Client: This site on the DUF2524 domain-containing protein from Sporosarcina is a long helical surface where oily side chains lie among charged ones. How does a binder cover the first kind while accommodating the second?

The target is: MNTNAEGEIELLKEQLEKVKQQDRILEEIENRLHKMKDIATYATDHRLSAQERNQLNKQMQEHQAAIKSVENYLTK

The starting minibinder is: QAIYSILIKLYIEEADELGKALQELLEAEERGDEEEVERARARLIEAIAKASIVLDEVEKARKKIRKLL

Predicted starting complex, target first:
Amino acid sequence: MNTNAEGEIELLKEQLEKVKQQDRILEEIENRLHKMKDIATYATDHRLSAQERNQLNKQMQEHQAAIKSVENYLTK
Amino acid sequence: QAIYSILIKLYIEEADELGKALQELLEAEERGDEEEVERARARLIEAIAKASIVLDEVEKARKKIRKLL
């Protein structure tokens, strides 16, 4: 009687926590994509020195790497 | 859930496009190839616009999902 209801409630709690975790992950990717957009916009609006090009490229690669790490985590 | 996987994939695809377009622009600038710079700038502007649209759409989808929670 109560054993099936208790198991169903526990499963729902676990599913809710999964959804909350996925939402936090999506938000992190969203924040990094916003930063990548800012880098790209700056590059379209300005002529860059060699030093600025190297720094922006490095920053862009770091955001891309972080996003790829999240993708690998989710597909395991 | 399946919906979050779809939204994350959309973001990852746009991130890849932004990164590729930026790298092409920076490489063209390093070479001093002005014709390629202008083509790469146009492609990067298009990638920025598409990323903005995807961000807006995914943020709307997140709001709808959060109403169900």

Consultant: Each step alters the template, the best design so far. The structures and outcomes are all predictions, with no experimental measurements behind them. Substitutions are always in the binder, and the residues they touch are the target's.

Client: Leu44 rests on target Ala40 and Thr44, and Val58 on Leu26. True or false: L44V with V58W would favor binding.

Consultant: False; predicted binding is unaffected, so the template stays. Val44 keeps both partners, while Trp58 only grazes Glu30, apparently gaining little from its bulk.

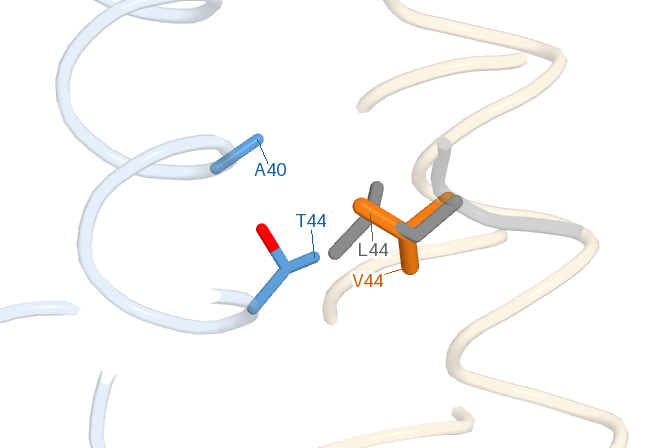
L44V beside target Ala40 and Thr44, with the old side chain gray, the new orange and the target blue. Each close-up shows one of several predicted models, with close polar atoms joined by dashes; only those that persist from model to model count as bonds in the text.

Client: Leu18 touches target Met36 and Lys37; Arg62 pairs with Asp23 and Glu30 and contacts Leu26 and Glu27. Rate L18V plus R62K as positive, negative or null.

Consultant: Null for predicted affinity, so neither is kept. Val18 makes only glancing contacts, but Lys62 retains Leu26 and the Glu30 salt bridge, which may suffice.

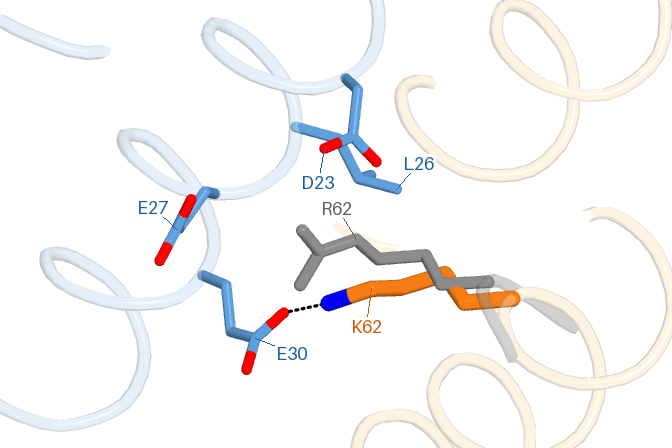
R62K with target Asp23, Leu26, Glu27 and Glu30.

Client: Gln1 hydrogen-bonds through its backbone to target Gln22, and Arg66 pairs with Asp23. Is Q1R with R66E affinity-enhancing or affinity-reducing?

Consultant: Expected to be reducing, so both are dropped. Arg1 hardly reaches Gln22, and Glu66 sets a negative charge beside Asp23. Trading attraction for repulsion is the likelier cause.

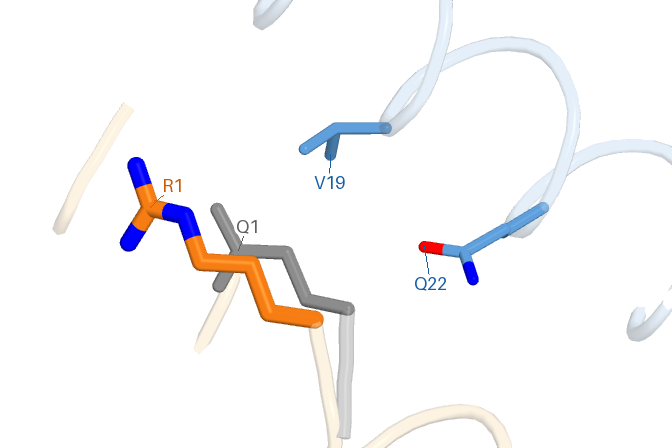
Q1R with target Val19 and Gln22.

Client: Tyr4 contacts target Val19, Gln22 and Leu26 and hydrogen-bonds to Asp23. Asp16 brushes Gln64 and Lys68; Glu46 has no steady partner. Do Y4L, D16K and E46G make association less stable?

Consultant: No, modelled association becomes more stable, and this is the new template. Leu4 meets Gln22, Ile25, Leu26 and Tyr73, Lys16 forms a salt bridge with Glu71, and Gly46 stays out of contact. Nonpolar packing and charge pairing may help, but the three effects are entangled.

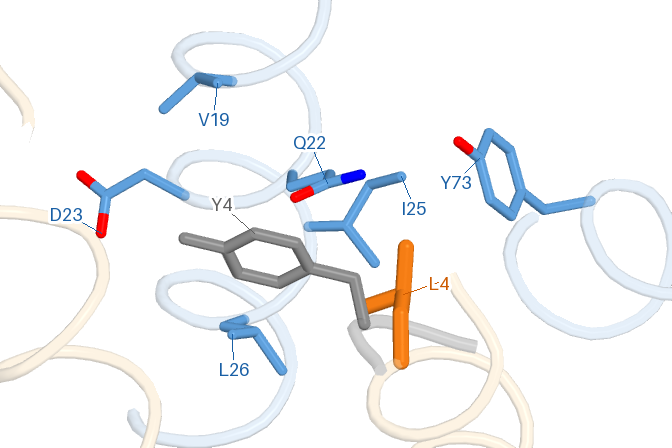
Y4L with target Val19, Gln22, Asp23, Ile25, Leu26 and Tyr73.

Client: Tyr11 now lies against target Ile29, Arg32, Leu33, Met36, Ile67 and Val70, and Leu22 against Met60. Would Y11A with L22F strengthen the grip?

Consultant: Yes, predicted binding strengthens, and both join the template. Ala11 merely skims Ile29 and Leu33, while Phe22 reaches Ile39, Ala43, Leu56, Asn57 and Met60. The ring may fill a largely nonpolar hollow, or removing tyrosine may let the helices settle.

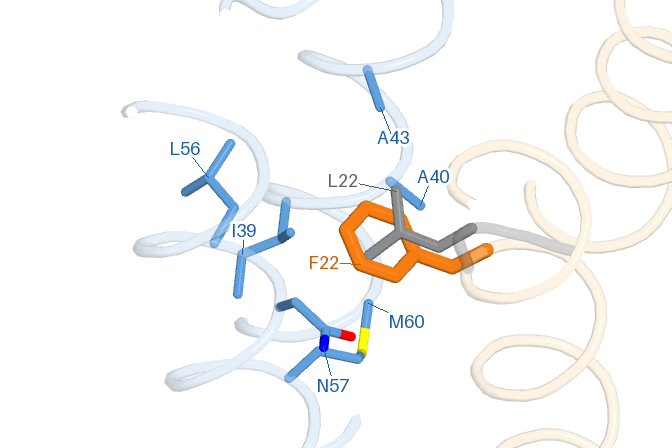
L22F with target Ile39, Ala43, Leu56, Asn57 and Met60.

Client: Leu7 touches target Leu26, and Leu44 touches Ala40 and Thr44. In what direction, if any, would L7I with L44V move binding?

Consultant: No direction; computed binding stays put, as does the template. Ile7 loosens from Leu26, while Val44 again holds both partners, suggesting a smaller nonpolar group is enough there.

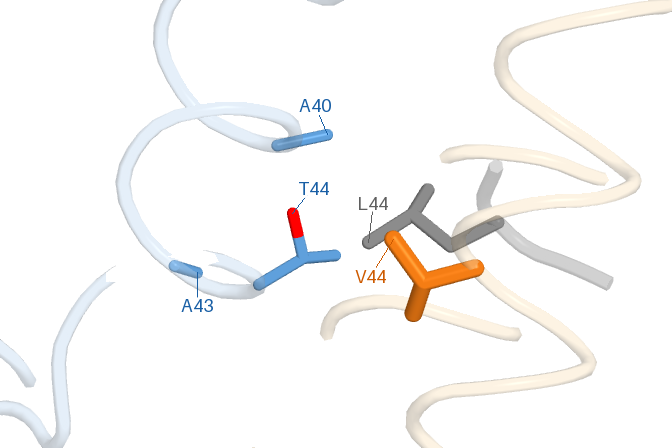
L44V with target Ala40, Ala43 and Thr44.

Client: Ile8 contacts target Gln22, Ile25 and Leu26. Binder Leu26 meets Arg53 and Asn57, and Glu59 sits near target Glu30. True or false: I8Y, L26I and E59D would favor binding.

Consultant: False; the prediction is about level, and none is kept. Tyr8 covers target Ile25, Leu26, Ile29 and Leu74, Ile26 keeps the same partners, and Asp59 still faces a like charge, so the chemistry seems little altered.

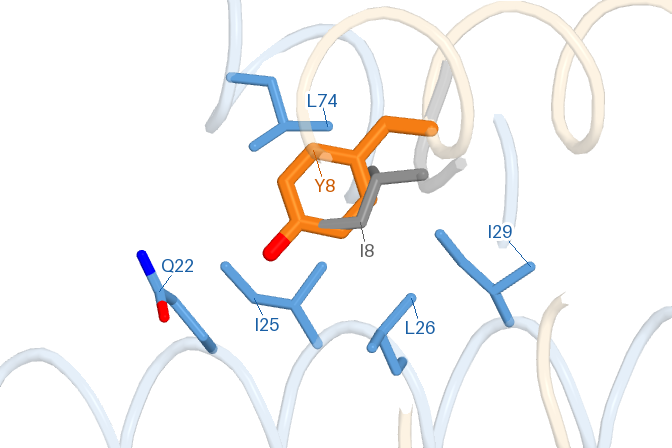
I8Y with target Gln22, Ile25, Leu26, Ile29 and Leu74.

Client: Leu4 touches target Gln22, Phe22 occupies the hollow by Met60, and Glu29 pairs with Arg47 and Arg53. How do you rate L4Q, F22T and E29Y for affinity?

Consultant: Most likely null, as modelled; the template stands. Gln4 grazes Gln22, Thr22 keeps only Met60, and Tyr29 leans on Arg53 and hydrogen-bonds to the His46 backbone. The new contacts may offset the losses, or the lost ones may matter little.

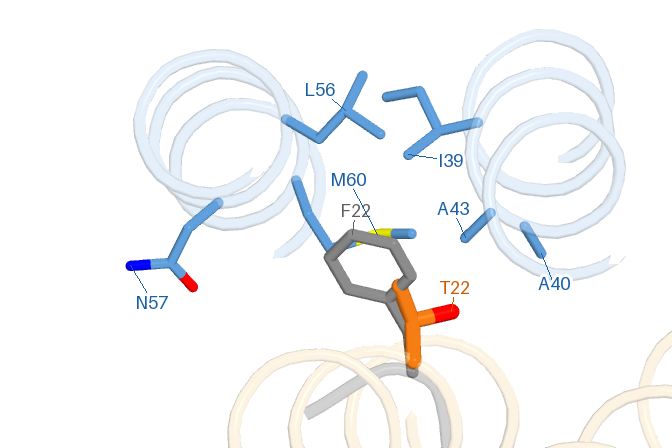
F22T with target Ile39, Ala43, Leu56, Asn57 and Met60.

Client: Ile8 meets target Gln22, Ile25 and Leu26, and Val58 meets Leu26 and Glu30. Would I8Y with V58R enhance or reduce affinity?

Consultant: It is expected to reduce it, so both are discarded. Tyr8 adds Leu74 and a bond to the Gln22 backbone, and Arg58 forms a salt bridge with Glu30, yet binder Arg62 loses target Leu26. Since Tyr8 is tolerated in the earlier combination, I suspect Arg58 disturbs its neighbors.

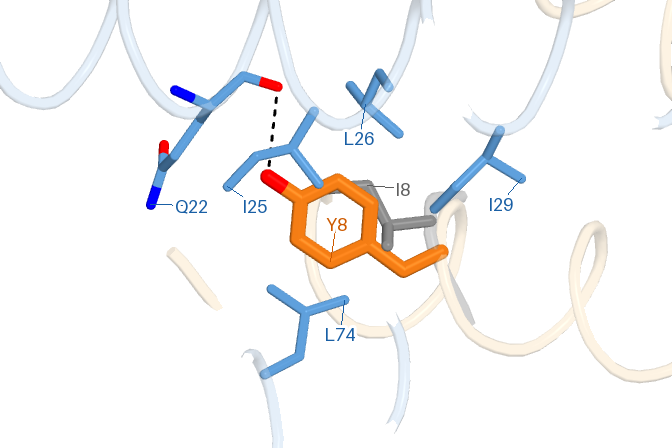
I8Y among target Gln22, Ile25, Leu26, Ile29 and Leu74.

Client: Leu4 touches target Gln22, Lys16 pairs with Glu71, and Phe22 sits in its hollow. Do L4Y, K16D and F22L destabilize the association?

Consultant: No, predicted stability is about the same, and the template is unchanged. Tyr4 covers Gln22, Ile25 and Leu26, Asp16 loses the salt bridge, and Leu22 keeps only Met60. All three restore starting residues, which hints that Y11A or E46G contributes more than contacts reveal.

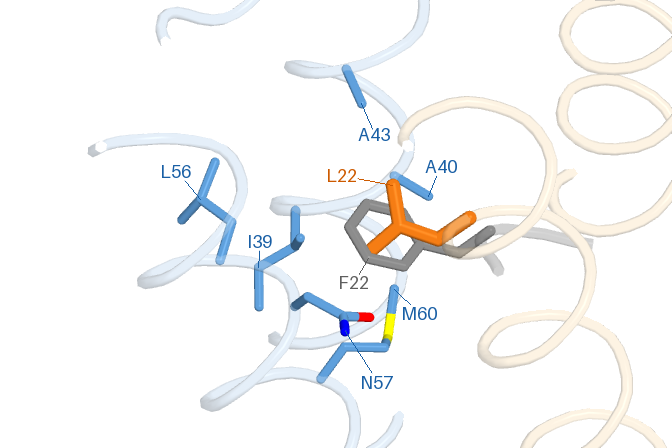
F22L with target Ile39, Ala43, Leu56, Asn57 and Met60.

Client: Ala51 contacts target Leu33 and Lys37, Val58 contacts Leu26 and Glu30, and Phe22 has its hollow. Would F22L, A51R and V58D tighten the grip?

Consultant: No, the predicted grip is far weaker, and the set is rejected. Leu22 again keeps only Met60, Arg51 finds no steady partner, and Asp58 brings its charge close to Glu30. With F22L tolerated in the previous step, lost packing at 51 or repulsion at 58 is the likelier explanation.

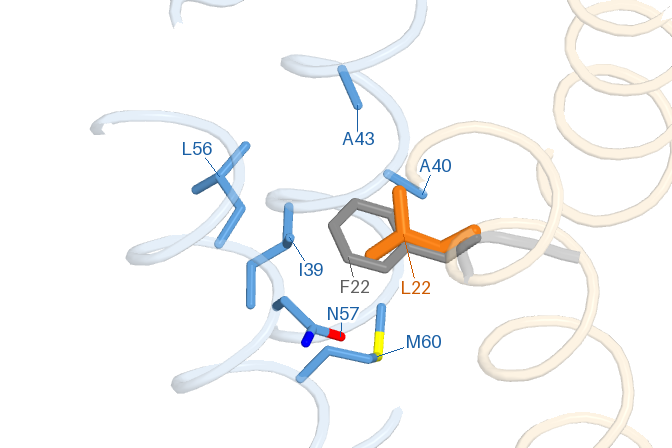
F22L among target Ile39, Ala40, Ala43, Leu56, Asn57 and Met60.

Client: Ser52 hydrogen-bonds to target Lys37, and Leu55 lies across Glu30, Leu33, His34 and Lys37. Which way, if any, would S52G with L55G move binding?

Consultant: Neither way, by prediction, and they are not adopted. Gly52 just brushes Lys37, and Gly55 Leu33. The contacts don't explain why losing so much costs so little.

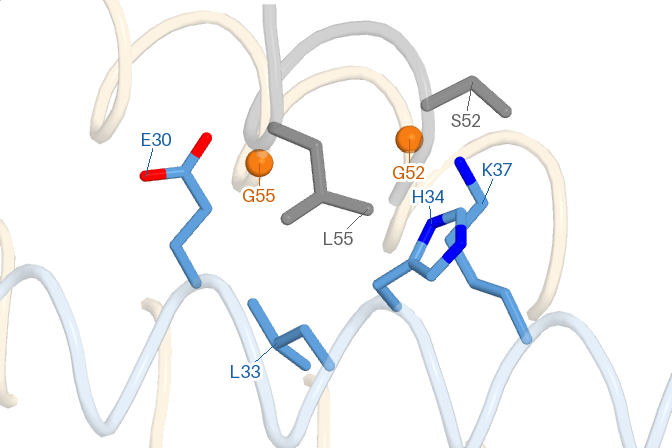
L55G and S52G with target Glu30, Leu33, His34 and Lys37.

Client: Ala11 skims target Ile29 and Leu33, Lys16 pairs with Glu71, and Leu18 touches Met36, Lys37 and Ala40. True or false: A11S, K16Q and L18M would favor binding.

Consultant: False; computed binding is unaffected, and the template holds. Ser11 rests on Ile29, Met18 keeps leucine's partners, and Gln16 gives up the salt bridge, which again looks dispensable.

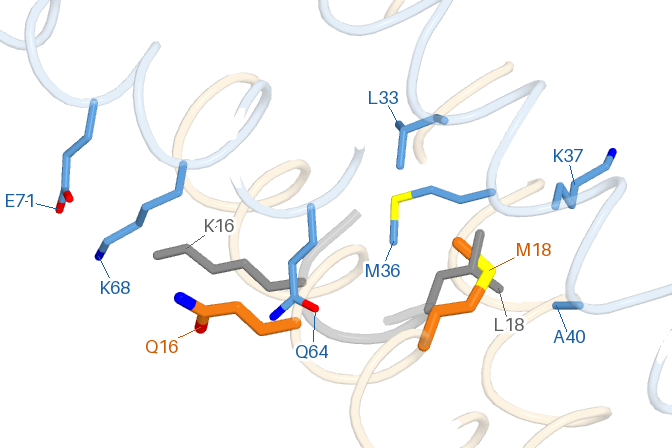
L18M and K16Q with target Met36, Lys37, Ala40, Gln64, Lys68 and Glu71.

Client: Gln1 bonds through its backbone to target Gln22, and Val58 touches Leu26 and Glu30. Is Q1S with V58G positive, negative or null for affinity?

Consultant: Most likely positive, as predicted, and both enter the template. Ser1 keeps the backbone bond, and Gly58 hardly touches either partner. Nearby, binder Glu59 gains a backbone hydrogen bond to Glu30, and Arg62 bonds to the backbone of target Asp23. Glycine may allow a closer approach, though Ser1 could share the credit.

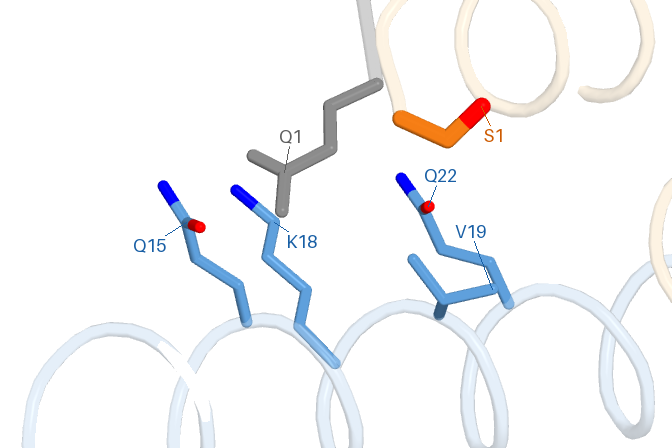
Q1S with target Gln15, Lys18, Val19 and Gln22.

Client: Ile65 grazes target Val19, and Arg66 lies against Asp23 in a salt bridge. Is I65V with R66M enhancing or reducing?

Consultant: Expected to be neither, so the template remains. Val65 still grazes Val19, and Met66 touches Asp23 without pairing charges. Avoiding an acid at 66 may matter more than keeping the bridge.

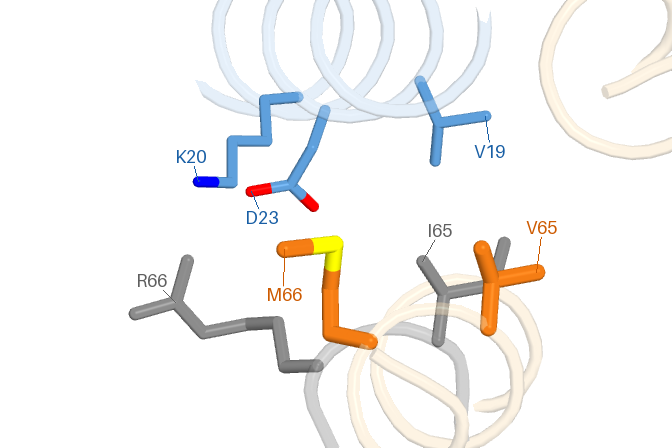
R66M and I65V with target Val19, Lys20 and Asp23.

Client: Ala11 lightly touches target Leu26, Ile29 and Leu33, while binder Leu26 rests on Arg53 and Asn57. Do A11G and L26Q make association less stable?

Consultant: No, modelled stability is about the same, and neither is carried forward. Gly11 still skims Ile29 and Leu33, and Gln26 hydrogen-bonds to Arg53, perhaps compensating for the loss of Asn57.

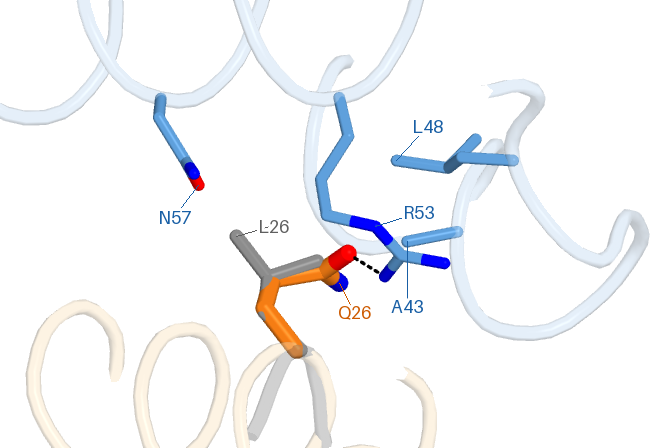
L26Q with target Ala43, Leu48, Arg53 and Asn57.

Client: Which design comes out best overall?

Consultant: The one carrying Q1S, Y4L, Y11A, D16K, L22F, E46G and V58G. It is predicted to bind far better than the start, with a confidently modelled interface.

Its sequence is: SAILSILIKLAIEEAKELGKAFQELLEAEERGDEEEVERARARLIGAIAKASIVLDEGEKARKKIRKLL

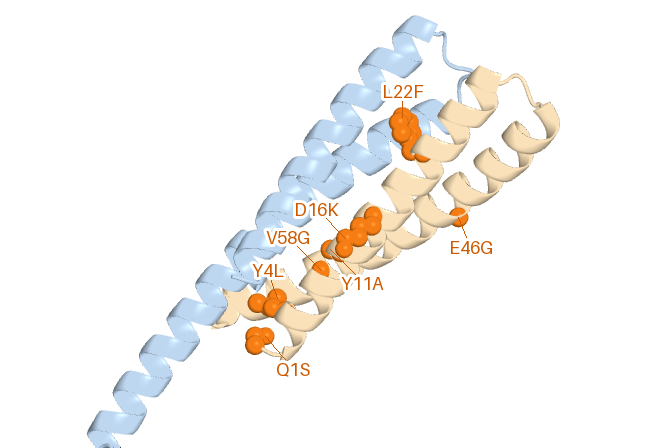
The whole final complex, with the target pale blue, the binder pale orange and side chains that differ from the start as orange spheres.

Client: So what does this target want from a binder?

Consultant: The predictions favor a nonpolar strip with complementary charges along its edges. Binder Ile8 and Ile12 cover target Ile25, Leu26 and Ile29; binder Leu18, Leu44 and Ile48 surround Ala40; and Phe22 fills the hollow by Met60, although smaller residues pass there in combination. Binder Arg62 and Arg66 face the acidic patch of Asp23, Glu27 and Glu30, with lysine tolerated at 62 and methionine at 66. Binder Glu29 and Glu34 answer target Arg47.

They also favor designs with small residues at binder positions 11 and 58. They disfavor those with an acid at 66, either charge at 58, or arginine replacing the small Ala51. Each of these substitutions comes with others, so the individual preferences remain inferences.